The starting design was a 115-residue nanobody that sat against the interaction domain of Geobacillus stearothermophilus UvrB, using CDR2, the adjoining framework and part of CDR3. All structures and binding effects were computed, and none was measured. Numbering is sequential along each chain.

Target: GSHMGSPEEYRELVVSLRVGMEIERNALLRRLVDIQYDRNDIDFRRGTFRVRGDVVEIFPASRDEHCIRVEFFGDEIERIREVDALTGEVLGEREHVAIFPASHFV

Starting nanobody: QVQLQESGGGLVQAGGSLRLSCAASGSSVSINSVTWYRQAPGKQREWVATMDKDGYLYYASSVEGRFTLSRDNAKNTVYLQMNSLKPEDTAVYYCNLKQGDLKYWGQGTQVTVSS

A target helix ran through the site. Binder W47 lay against its N26, A27 and R30, T50 against its R30, D52 against its V33, and Y58 against its L29 and V33. Binder Y59 and S61 hydrogen-bonded to target N26 and E24, respectively. Beyond the helix, binder K53 formed a salt bridge with target D38, and Y56 rested on target R39. In CDR3, K98 paired with target D34, while D101 hydrogen-bonded to target Q36 and leaned on target F105.

## Design 1: D54T and K103G

With D54T and K103G in place, predicted binding was stronger than for the starting design. Binder position 54 grazed target R39 before and after, while position 103 traded a glancing contact with target E9 for one with E8. The nanobody shifted, but these marginal contacts did not explain the gain. Both replacements were kept, making this design the parent.

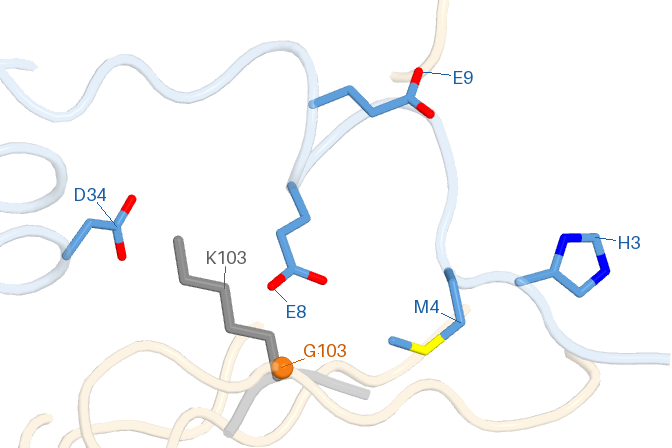
K103G near target E8 and E9, with the old side chain gray, the new one orange and target residues blue. Throughout, dashed lines are the polar contacts of just the one model drawn; the text counts only contacts that most of the models share.

## Design 2: D101I

The design carrying D101I was predicted to outperform the parent. The aspartate had hydrogen-bonded to target Q36; in a shifted pose, the isoleucine nestled against target L13, Q36 and P101. Covering this largely nonpolar patch was probably worth more than the hydrogen bond. I101 was carried forward.

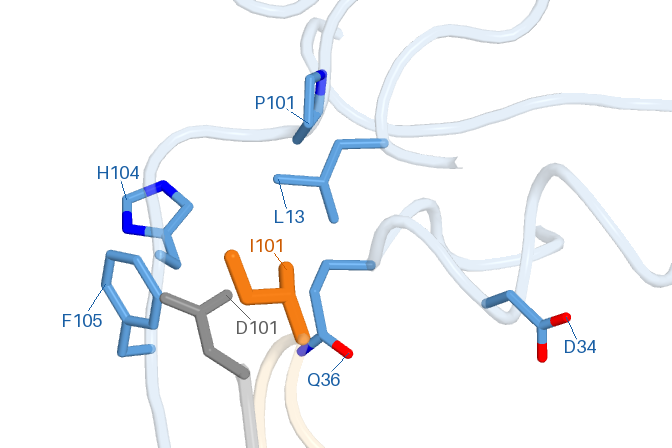
D101I among target L13, Q36, P101 and F105.

## Design 3: L57I

The computed effect of L57I on binding was neutral. Neither side chain at this CDR2 position made lasting contact with the target, although neighbouring binder Y58 exchanged its packing on target V33 for N26. The parent stayed.

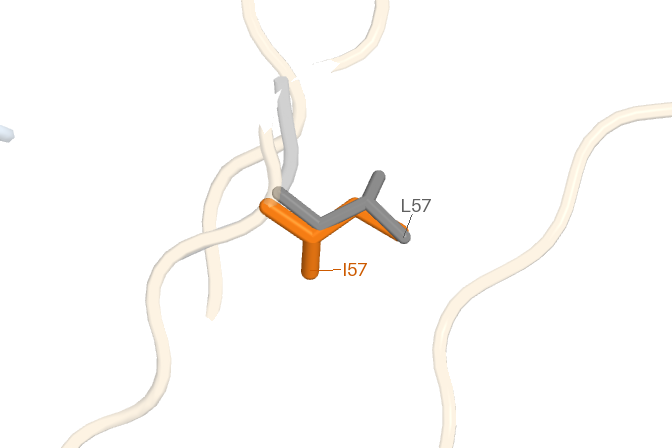
L57I, with no target residue close enough to draw.

## Design 4: N32L and T50H

With N32L and T50H, predicted binding was far weaker than for the parent. Binder N32 had only brushed target Q36, whereas T50 had sat against target R30. No reliable pose emerged. A histidine ring may have crowded the helix, but the two replacements could not be separated, and neither was kept.

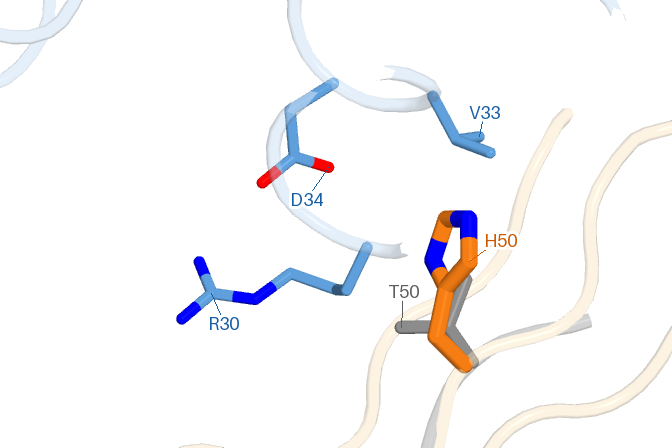
T50H laid onto the parent's pose, beside target R30, V33 and D34.

## Design 5: I101D and L102N

The nanobody bearing I101D and L102N fell short of the parent in predicted binding. The pose moved, and the aspartate merely skimmed target Q36 and H104, giving up the isoleucine's nonpolar patch. Binder position 102 also lost its contact with target Y10. This agreed with design 2, though L102N may have shared the cost.

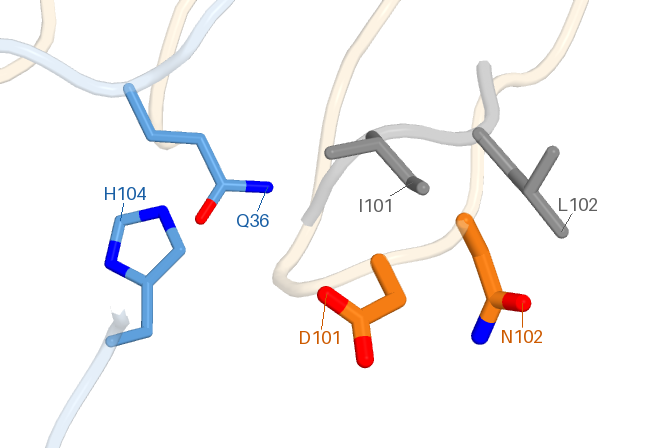
I101D and L102N near target Q36 and H104, with the parent laid onto the new pose.

## Design 6: L102T

L102T had essentially no effect on modelled binding. The leucine had lain against target Y10, while the threonine just reached target R11. As the pose shifted, binder K98 went from packing against target D34 to forming a salt bridge with it. Either the Y10 contact mattered little or the bridge compensated. The parent was retained.

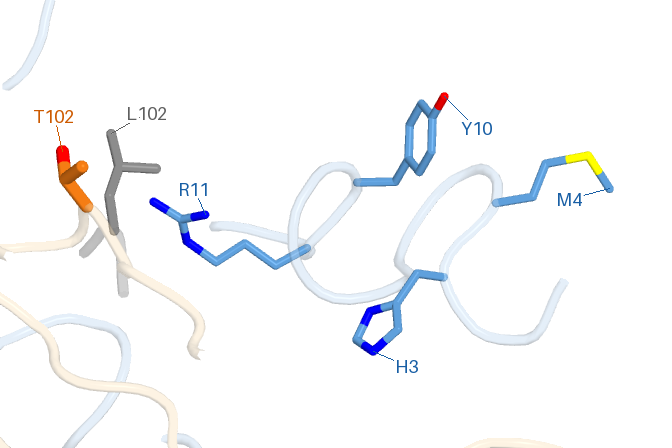
L102T with target H3, M4, Y10 and R11.

## Design 7: Y56L and L102N

Once Y56L and L102N were introduced, computed binding was weaker than for the parent. Binder L56 still met target R39, and position 102 moved from target Y10 to M4. A flat aromatic ring may suit arginine's guanidinium group better than leucine does, but L102N had also been present in the weaker design 5, so the cause stayed open.

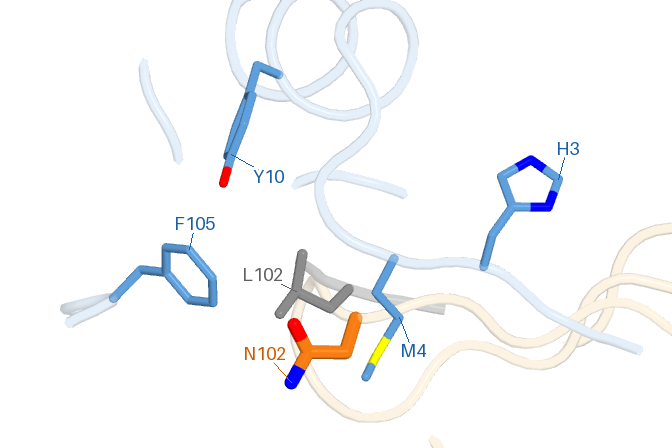
L102N near target M4 and Y10.

## Design 8: S30K and S33Y

The design with S30K and S33Y was predicted to underperform the parent by a wide margin. Binder position 30 stayed clear of the target. Binder S33 had scarcely reached target V33, whereas the tyrosine pressed against it and hydrogen-bonded to target V33 and D34. However, the nanobody shifted: W47 lost target A27, S61 lost its backbone hydrogen bond to target E24, and I101 lost target L13. The bulky ring seemed to gain local contacts by levering the wider interface out of place.

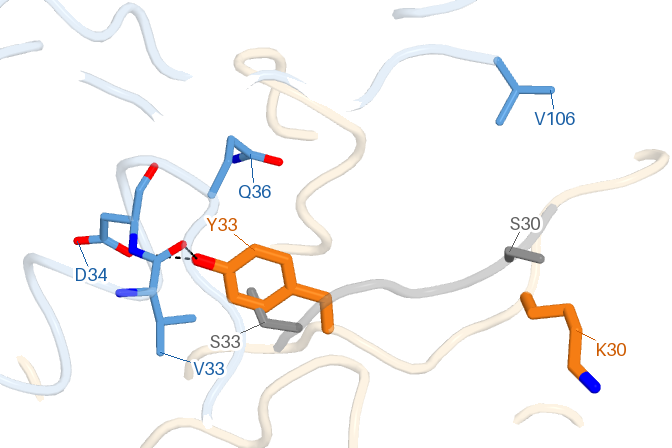
S33Y and S30K with target V33, D34 and Q36.

## Design 9: S30E and Y56H

The predicted effect of S30E and Y56H was neutral. Binder position 30 again made no persistent contact, and the histidine rested on target R39 as the tyrosine had, consistent with a preference for a flat ring there. Neither replacement was adopted.

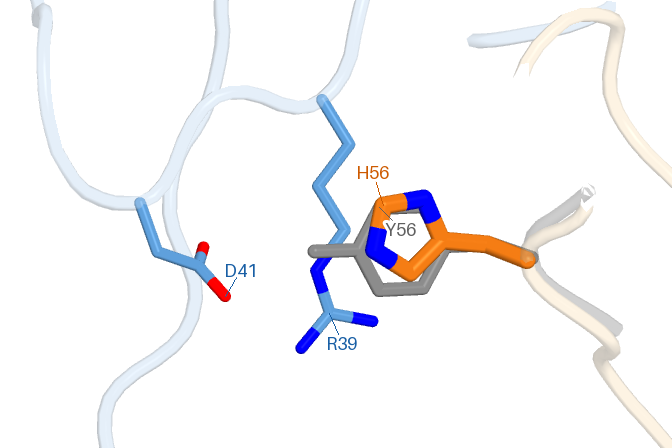
Y56H beside target R39 and D41.

## Design 10: K53R and Y104S

With K53R and Y104S, expected binding was about the same as for the parent, which stayed. Arginine preserved the salt bridge to target D38, suggesting that either positive side chain could serve. Binder position 104 lost target S2 and I101 slipped off target Q36, while binder W105 picked up target E9.

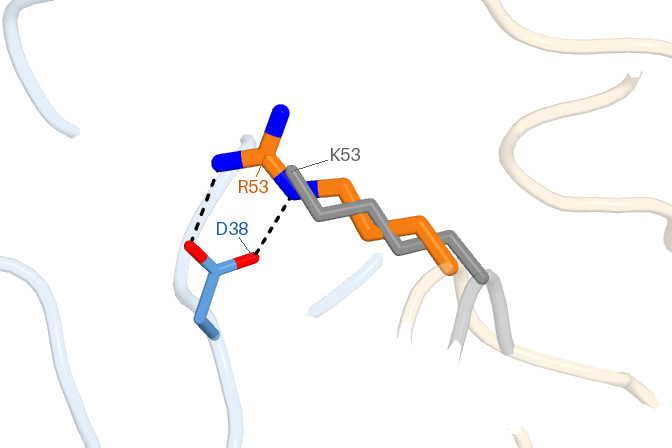
K53R next to target D38.

## Design 11: K98R and G103Y

The nanobody carrying K98R and G103Y trailed the parent in modelled binding. Where glycine had hardly met target H3, the tyrosine lay against it and hydrogen-bonded to target E9. But binder R98 only grazed target D34, against which the lysine had packed, and binder I101 lost target Q36. The new peripheral contacts apparently did not repay the looser central ones.

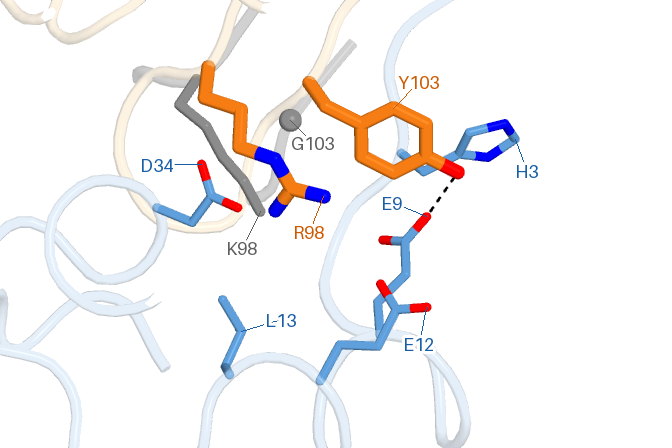
G103Y and K98R with target H3, E9 and D34.

## Design 12: D52F and L102D

The computed effect of D52F and L102D was strongly negative. In the parent, binder D52 had sat against target V33 and L102 against target Y10, but this design could not be placed with confidence. Phenylalanine may have been too large for the space beside the helix, though the new charge at 102 could also have contributed.

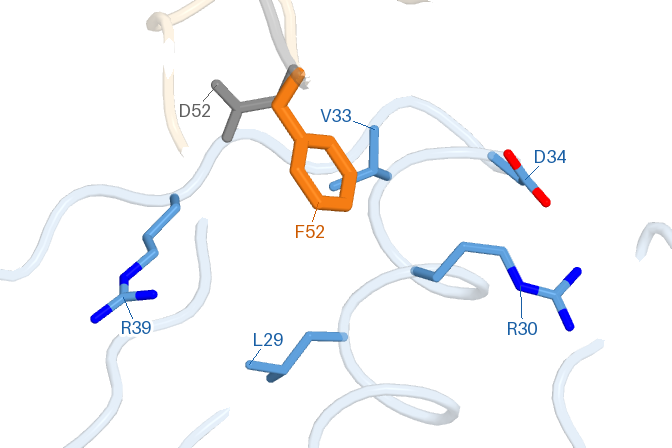
D52F laid onto the parent's pose, near target L29, R30 and V33.

## Design 13: S30K and Y58P

With S30K and Y58P present, predicted binding dropped far below the parent's. There was no trustworthy pose to inspect. Binder S30 had been off the interface, while Y58 had covered target L29 and V33. Proline would remove that ring and could distort the strand, making it the likelier cause, although S30K had now appeared in two much weaker designs.

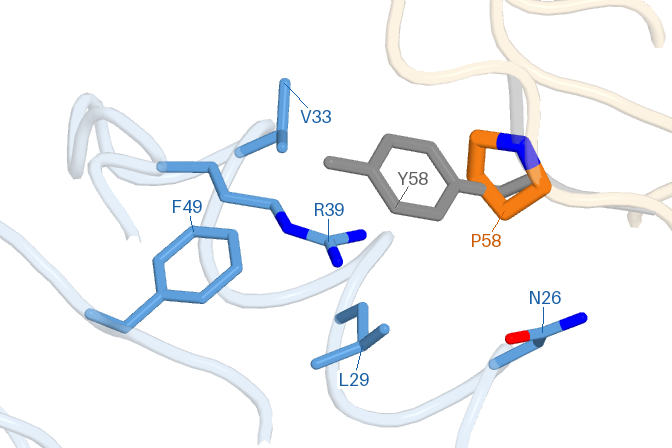
Y58P laid onto the parent's pose, near target N26, L29 and V33.

## Design 14: K53P

The K53P design was predicted to bind less well than the parent. The salt bridge to target D38 disappeared, leaving proline in faint contact with target V33. Binder Y58 also lost target V33, and I101 lost target L13. Both the missing charge and a constrained CDR2 backbone plausibly contributed.

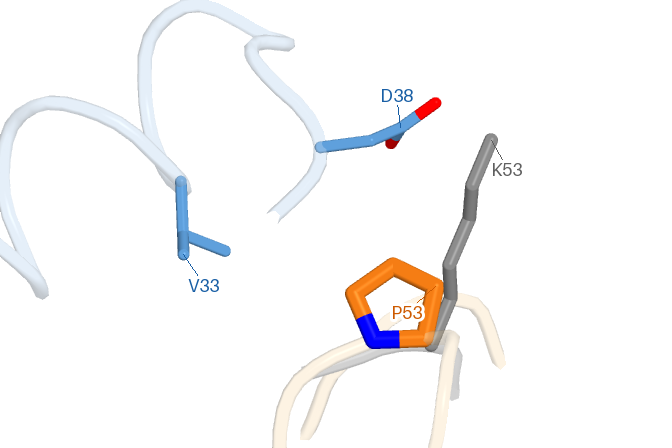
K53P with target V33 and D38.

## Design 15: Y56E and G103A

The effect of Y56E and G103A on predicted binding was negative. Despite its complementary charge, the glutamate only brushed target R39, where the tyrosine had packed. Binder position 103 lost its slight contact with target H3. In the shifted pose, binder N32 settled against target Q36 and I101 left it. Losing the ring at 56 was a plausible cause, but the alanine could not be excluded.

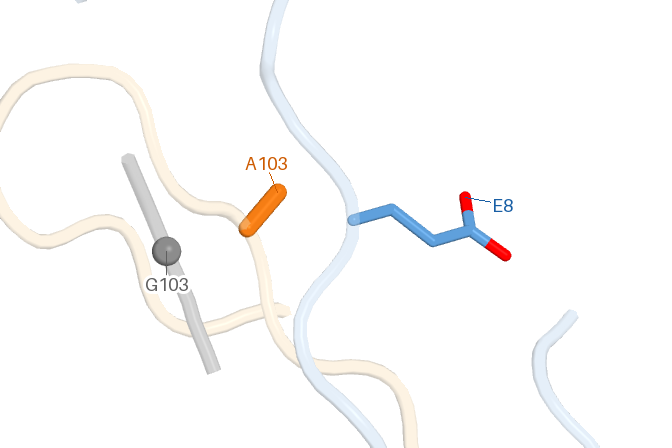
G103A near target E8.

## Design 16: I101W and L102Q

With I101W and L102Q in place, computed binding was stronger than for the parent. The tryptophan kept the isoleucine's contacts with target L13, Q36 and P101 and extended to target I35 and F105. Binder Q102 let go of target Y10, and K98 changed from packing against target D34 to hydrogen-bonding with its backbone. The indole's broader nonpolar coverage was the likeliest explanation, though I101W was not tested alone. Both replacements were kept.

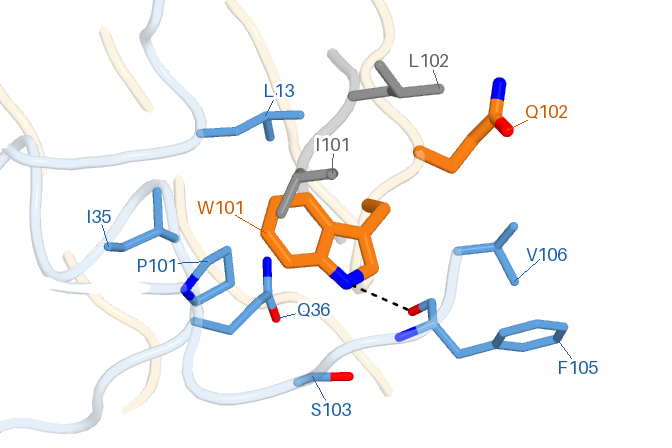
I101W and L102Q with target L13, I35, Q36, P101 and F105.

## The final design and the target's preferences

Design 16 was the best overall, with a confidently modelled interface and far better predicted binding than the start. It carried D54T, D101W, L102Q and K103G.

Final nanobody: QVQLQESGGGLVQAGGSLRLSCAASGSSVSINSVTWYRQAPGKQREWVATMDKTGYLYYASSVEGRFTLSRDNAKNTVYLQMNSLKPEDTAVYYCNLKQGWQGYWGQGTQVTVSS

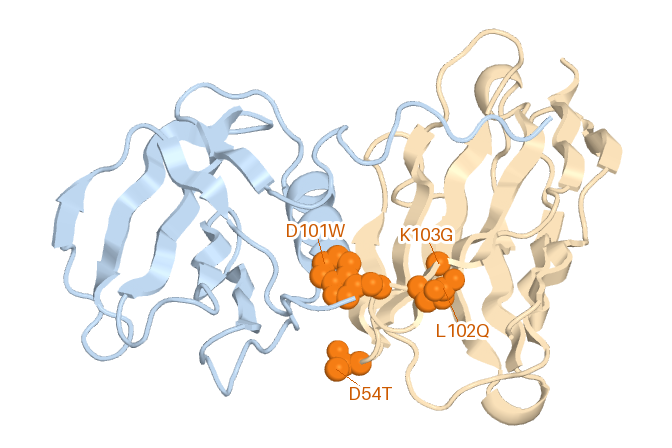
The final complex, with the target pale blue, the binder pale orange and side chains that differ from the start as orange spheres.

The predictions favored a large hydrophobic side chain at binder position 101, covering target L13, I35, P101 and F105, with binder N32 and the G100 backbone supplying hydrogen bonds to target Q36. Along the target helix, the best design retained aromatic binder W47 and Y58 and compact T50 and D52, flanked by hydrogen bonds from Y59, S61 and K98. Target D38 appeared to want a positive side chain at binder 53, and target R39 a flat ring at 56. Binder 57 and 102 tolerated some change.

The predictions argued against aspartate at binder 101 and proline at 53. Less certainly, since these came in pairs, they also disfavored proline at 58, nonaromatic residues at 56, and bulky rings at 33, 50 and 52, where smaller side chains seemed to let the nanobody sit close to the helix.